A glutamate on an edge of the binding site sits between a valine and an isoleucine, a negative charge among greasy side chains. It belongs to the target, a PqqD family protein from Phenylobacterium sp., and the binder is a nanobody.

Target: MSDVAYAICGPSVVGEVIDGEAIIVDLRSGAYYSADGVGGAIWQAIEAGAGRQAIIDWALGAYPGQAGVVADVEGFLETLLANELVRADVQDAARPQIAAPQPYQAPALAVHKDMQDLITLDPIHDVDDMGWPTRKAAD

Starting nanobody: EVQLVESGGGVVQPGGSLRLSCVASRIIFTLKVVAWYRQTPGNQRDWLATITLEGVTLYADSVKGRFTVSRDNAKNTVYLQMNSLRPEDTALYYCRDILKNYWGQGTLVTVSS

A model of the two together, with the target as the first chain:
């Protein structure tokens, strides 16, 4: 009941999880962030209202016998707080169902400096010889 | 399949203005964070501006003061108003849903005498 909930620092911070990867944009700075695997799962859980203890409990259950999982999760949450992507909230936290990516890898937040960097991750499907994108079916 | 559709490109004289529009091909998809980019032959795309559903905006220094991004949430449409156009603004202009990584096919803007 008294778990600490997190809230995404909207409206300037916006994120979404697609195929287990969180993409997070901070319009205050123009920075992009990404997290996959466990980090993506944690972000999705925060979007669903999960509290700090709920996330820690989930990780312990999802990765039994994994050394250092609590420290890894706490470090990731501290990184989200330090980058002002989330804030602590006094509301009752939820305990959503969270996917458990395998194998375990410690959650990490990749930091991109600006919107230009994200382009290199998502190339355009087709281009012509001059570099102009083309309609694939029309040609 | 969801795509973004740009429109409003064309030929304009230097100093002129154009307004580009960006819509989703399916009305059910809310455009949550949309960015505009442009590309010239042989170069990678340059980011120009971003707008969120709540109207928070960010601009590249190269277009600040000349370009304005805006949106009409009732129409689920994002706009790029381009003023004081120069020949170097000639490019293929794209909108992109940043979070879902949906791109449009682009609309050509040509600024020439």
């Amino acid at each position: 009941m008294s778990d600490v909930a997190y809230a995404i620092c909207g409206p300037s911070v916006v994120g979404e999880v697609i195929d287990g990867e969180a993409i997070i944009v901070d319009l205050r700075s123009g920075a992009y962030y990404s997290a996959d695997g466990v980090g993506g799962a944690i972000w999705q859980a925060i979007e669903a209202g999960a509290g700090r203890q709920a996330i820690i409990d989930w990780a312990l259950g999802a990765y039994p016998g994994q050394a250092g999982v609590v420290a890894d999760v706490e470090g990731f949450l501290e990184t989200l707080l330090a980058n002002e992507l989330v804030r602590a909230d006094v509301q009752d936290a939820a305990r959503p169902q969270i996917a458990a990516p395998q194998p375990y890898q410690a959650p990490a937040l990749a930091v991109h400096k600006d919107m230009q960097d994200l382009i290199t991750l998502d190339p355009i499907h087709d281009v012509d010889d001059m570099g102009w994108p083309t309609r694939k079916a029309a040609d | 399949e969801v795509q973004l559709v740009e429109s409003g490109g064309g030929v304009v004289q230097p100093g002129g203005s154009l307004r580009l529009s960006c819509v989703a091909s399916r009305i059910i998809f809310t455009l949550k964070v949309v960015a505009w980019y442009r590309q010239t032959p042989g170069n990678q795309r340059d980011w120009l501006a971003t707008i969120t559903l709540e109207g928070v905006t960010l601009y590249a220094d190269s277009v600040k003061g000349r370009f304005t991004v805006s949106r009409d949430n009732a129409k689920n449409t994002v706009y790029l108003q381009m003023n004081s156009l120069r020949p170097e603004d000639t490019a293929l202009y794209y909108c992109r849903d940043i979070l879902k990584n949906y791109w449009g096919q682009g609309t050509l803007v040509t600024v020439s005498s």

All structures and outcomes here are computed, and none is measured. Residues are numbered sequentially along each chain, without an antibody numbering scheme. Each variant mutates the best design so far and is compared with it.

Would T52M+E54H strengthen the nanobody's grip on the target?

Prediction: No, it weakens it. In the binder's CDR2, T52 rests on target L27 and E54 on target P11. The variant has no reliable pose, so its contacts cannot show which mutation is responsible. The starting design stays.

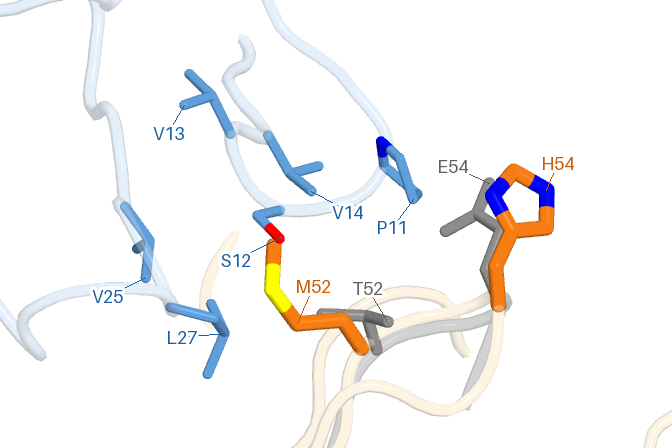
T52M+E54H laid onto the earlier pose near target P11 and L27, with old side chains gray, new ones orange and target residues blue. The close-ups each come from a single predicted structure, whose polar contacts are dashed; only those that persist from model to model count as bonds in the text.

Following L99F, how does binding compare with the best design so far?

Prediction: It improves. L99, in CDR3, lies against target V14, G15, E16 and I23. Phenylalanine keeps these and reaches I18, so extra nonpolar contact may help in this setting. Binder I98 also gains target M115, while binder K100 stops packing against E16. L99F is kept.

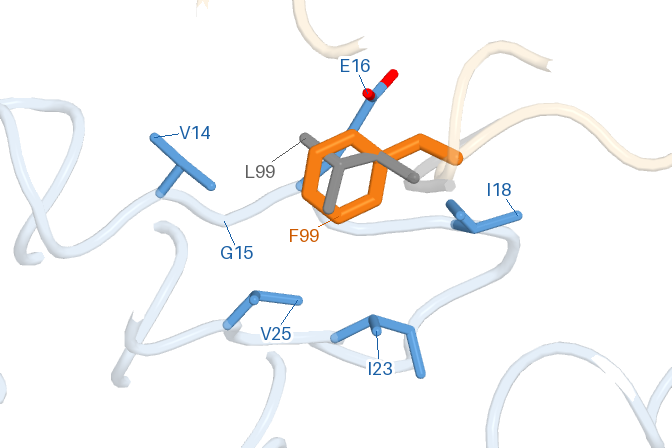
L99F beside target V14, E16, I18 and I23.

What does I28G+N101Y do to binding?

Prediction: It strengthens it. Binder position 28, in CDR1, has no lasting target contact before or after. In CDR3, N101 lies against target D122, whereas tyrosine meets I18, a plausible partner for a ring. The pose also shifts, and neither mutation can be credited alone. Both carry forward.

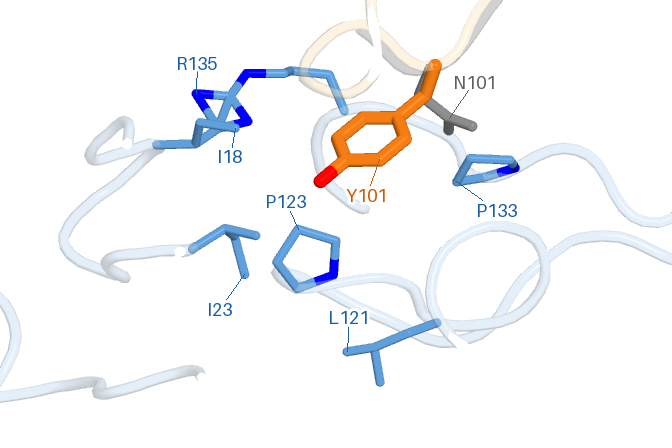
N101Y near target I18 and P123, with the old binder laid onto the new pose.

Does R96E+Y101N weaken or strengthen the grip?

Prediction: It weakens it. The binder's CDR3 residue R96 grazes target L118 and I119, while glutamate finds no steady partner. N101 gives up target I18 and only brushes D122, and binder I98 loses target V25 and M115. R96 forms a salt bridge with D122 in the starting design, so a negative charge may be unwelcome here. Neither mutation is kept.

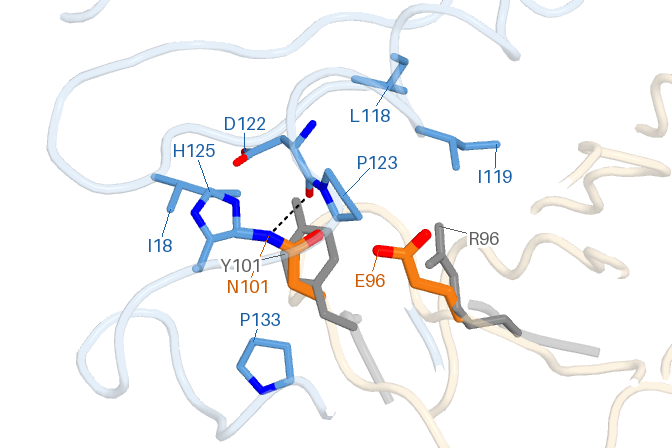
R96E+Y101N near target I18, L118, I119 and D122.

Would T52S+K100R+Y101N tighten the binder's hold?

Prediction: Yes, it does. R100 keeps lysine's salt bridge to target E16 and adds packing on I18, which N101 leaves for a light touch on D122 and P123. Binder K32 also pairs with E16, and binder W103 meets D122. These gains may outweigh S52's fainter contact with target L27 and the contacts lost by binder L58 and I98. All three are kept. Since Y101N appears here too, suspicion for the previous result leans toward R96E.

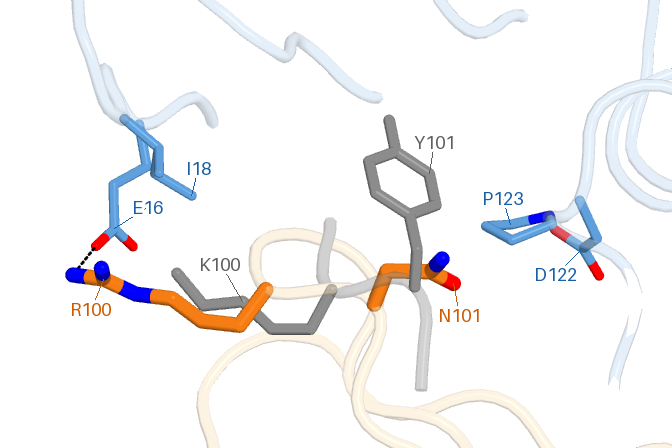
K100R+Y101N near target E16, I18 and D122, with the old binder laid onto the new pose.

With E54Y+I98N, how does binding compare with the best design so far?

Prediction: It is far weaker. Y54 packs against target P11 and V14, which glutamate only grazes. In CDR3, however, I98 lies on target Y32, and asparagine merely brushes M115. Binder Y94 gains target H125 as W103 loses D122. A polar amide probably suits the greasy patch poorly, though its effect is not isolated. The variant is dropped.

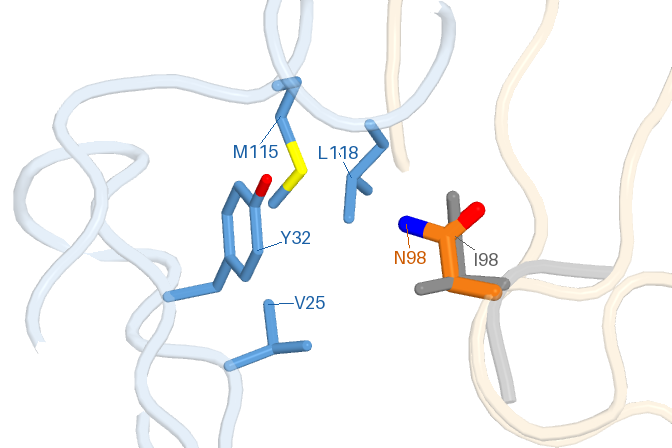
I98N among target V25, Y32, M115 and L118.

What does V56A+R100P do to binding?

Prediction: It weakens it greatly, leaving no dependable pose. The binder's CDR2 residue V56 sits on target P11 and L27, and alanine offers less surface. Proline cannot replace R100's salt bridge to target E16 or easily reach I18, and it restricts the backbone. Either could matter, and both are discarded.

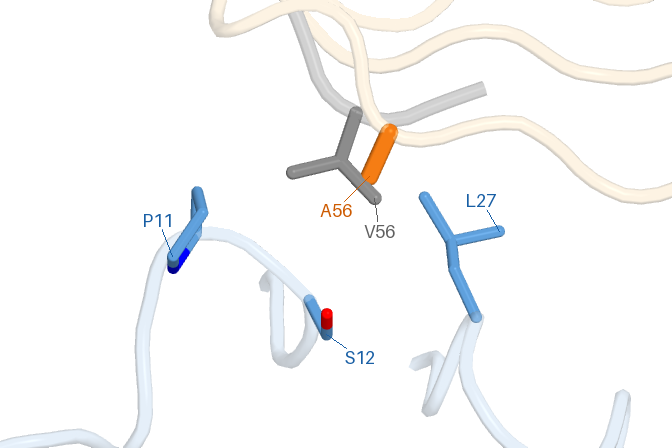
V56A beside target P11, S12 and L27.

Does T50M+R100Y loosen or tighten the grip?

Prediction: It tightens it. In CDR2, T50 touches only target L27, while methionine also reaches V25 and M115, apparently filling a nonpolar hollow. Y100 keeps target I18 and trades the E16 salt bridge for a hydrogen bond, so a positive charge seems dispensable here. Binder K32, S52 and L58 gain packing, while framework L92 and L108 lose target W132. The pair carries forward and shares the credit.

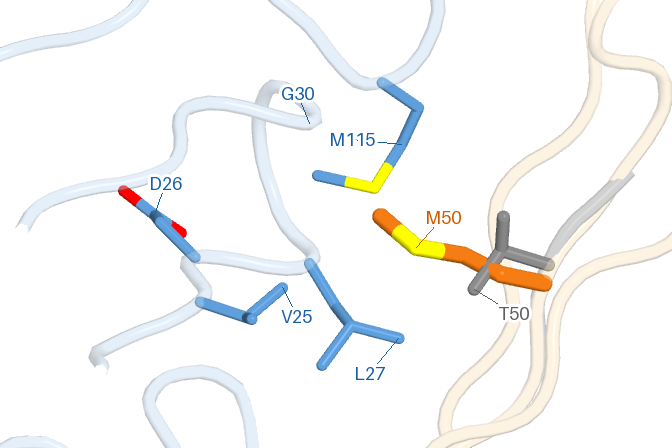
T50M beside target V25, L27 and M115.

Would M50Y+E54F strengthen the binder's hold?

Prediction: No, it is far weaker, with no trustworthy pose. A rigid tyrosine may not fit where flexible M50 nestles among target V25, L27 and M115. Yet phenylalanine also adds bulk where E54 skims target P11 and V14, so the cause stays open. Neither is kept.

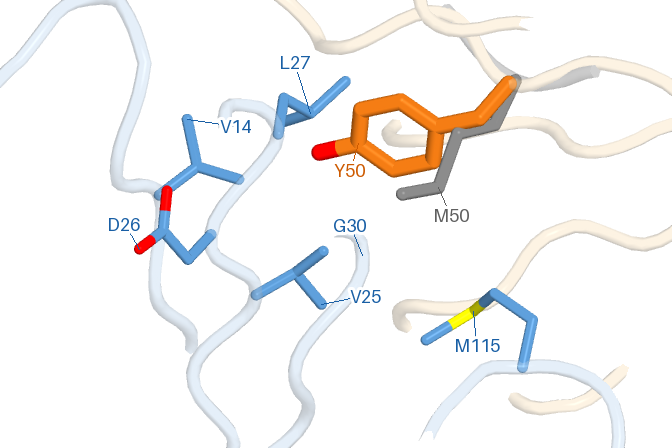
M50Y laid onto the earlier pose near target V25, L27 and M115.

Following V56I, how does binding compare with the best design so far?

Prediction: It is comparable. Both side chains rest on target P11 and L27, so the extra carbon seems tolerated but finds no new partner. Valine stays.

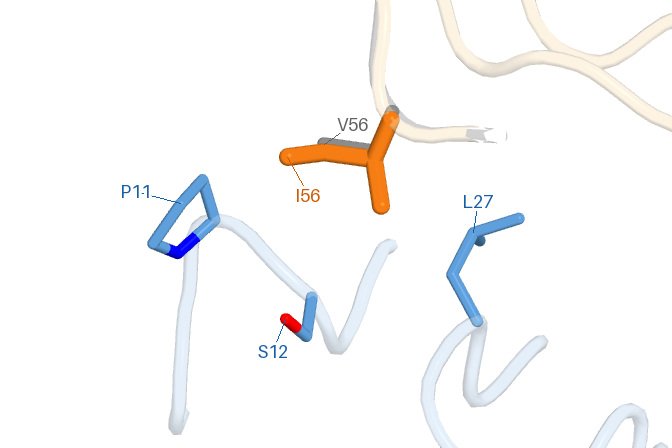
V56I beside target P11, S12 and L27.

What does L58M+R96Y+F99E do to binding?

Prediction: It weakens it greatly, and no pose is reliable. Beforehand, binder L58 in CDR2 touches target S29, R96 touches L118, and F99 covers V14, G15, E16 and I23. Glutamate at 99 would put a negative charge beside E16 and greasy neighbors, a plausible liability, but the three mutations cannot be separated. All are dropped.

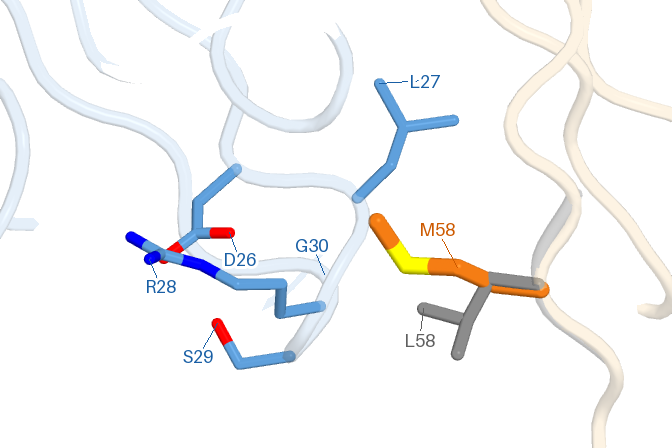
L58M laid onto the earlier pose near target L27, R28 and S29.

Does S52L+L58F+I98L weaken or strengthen the grip?

Prediction: It weakens it sharply. The binder adopts a different pose. Position 52 moves from target L27 to E16, and 58 from S29 to V14 and L27. Position 98 leaves M115 to pack on target Y32, with a backbone hydrogen bond. Added CDR2 bulk may disrupt the earlier fit. The variant is set aside.

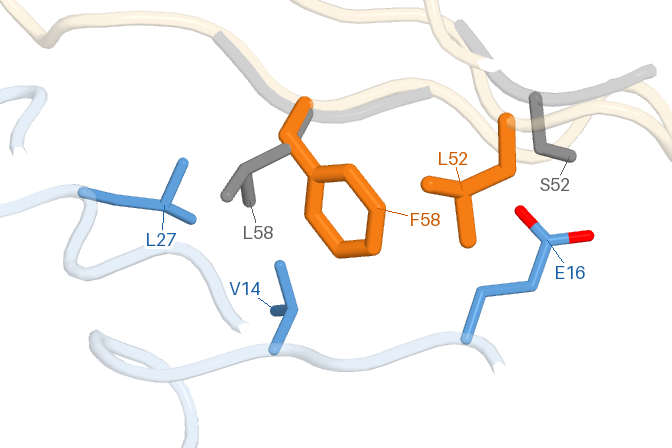
S52L+L58F near target V14, E16 and L27, with the old binder laid onto the new pose.

Would L58F+Y100L improve the binder's hold?

Prediction: No, it is much weaker. F58 spreads from target S29 across L27 to G30, and binder I98 gains target V25. L100, however, loses tyrosine's hydrogen bond to target E16 and its packing on I18. That loss is a likely cause, although L58F appears in both of these sharp declines. Neither is kept.

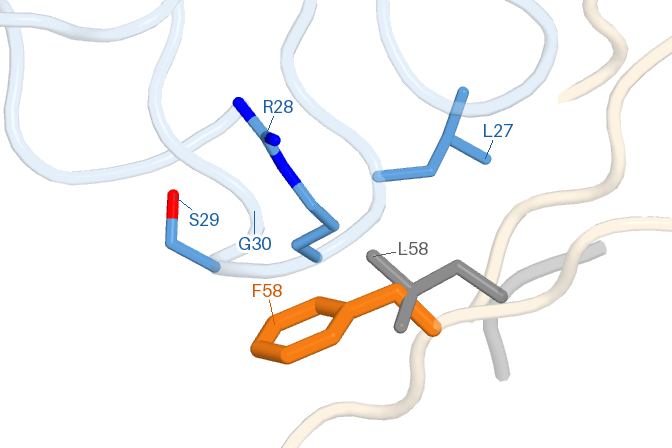
L58F along target L27, R28, S29 and G30.

After I51T+T57V+F99L, how does binding compare with the best design so far?

Prediction: It is about the same. In CDR2, position 51 skims target L27 either way, and 57 loses its faint contact there. L99 keeps only target I23, giving up V14, G15 and E16. In possible compensation, binder I98 gains target V25 and Y32, and Y100 replaces binder K32 in packing against E16. The best design so far stands.

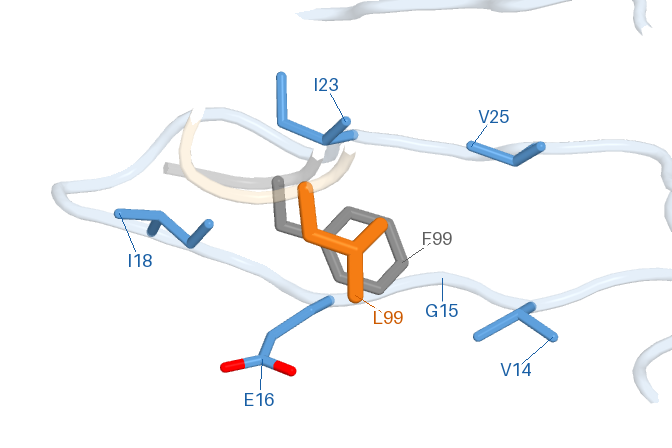
F99L near target V14, E16, I18 and I23.

What does I51V+F99L do to binding?

Prediction: It strengthens it. V51 only grazes target L27, as isoleucine does. L99 again keeps just target I23, with the same changes at binder I98, Y100 and K32. Contacts barely distinguish this variant from the previous one, so keeping 51 nonpolar or retaining T57 may matter within the binder itself. Phenylalanine's earlier advantage seems to depend on its neighbors. Both mutations are kept.

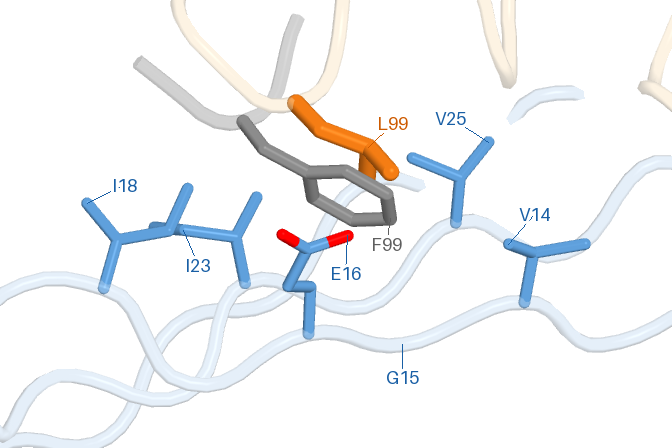
F99L beside target V14, E16, I23 and V25.

This last variant is the best overall, predicted to bind far better than the start, with a confidently modelled interface. Its net mutations are I28G+T50M+I51V+T52S+K100Y.

Final nanobody: EVQLVESGGGVVQPGGSLRLSCVASRIGFTLKVVAWYRQTPGNQRDWLAMVSLEGVTLYADSVKGRFTVSRDNAKNTVYLQMNSLRPEDTALYYCRDILYNYWGQGTLVTVSS

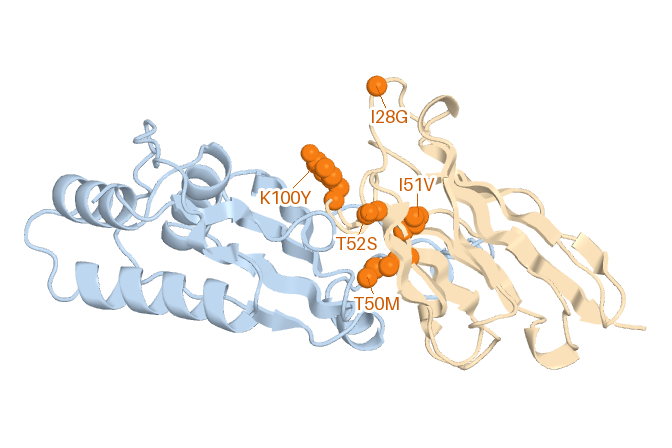
The final complex, with the target pale blue, the binder pale orange and side chains that differ from the start as orange spheres.

For this target, the predictions favor nonpolar cover over V25, L27, Y32, M115 and L118, supplied by a flexible methionine at binder position 50 and isoleucine at 98. They favor a small residue at 52, valine or isoleucine at 56, and leucine at 58. Position 99 takes leucine or phenylalanine against target I23. Position 100 does best with a side chain that both bonds to target E16 and packs on I18, such as tyrosine or arginine, while binder K32 supplies a salt bridge to E16. Framework Y37, R45 and W47 hold the target's M115 to I119 stretch but are never varied.

The predictions disfavor variants with rings at binder positions 50, 54 or 58, larger residues at 52, alanine at 56, glutamate at 96 or 99, tyrosine at 96, asparagine at 98, and proline or leucine at 100. Each of these comes paired with other mutations, so they are cautions rather than isolated effects.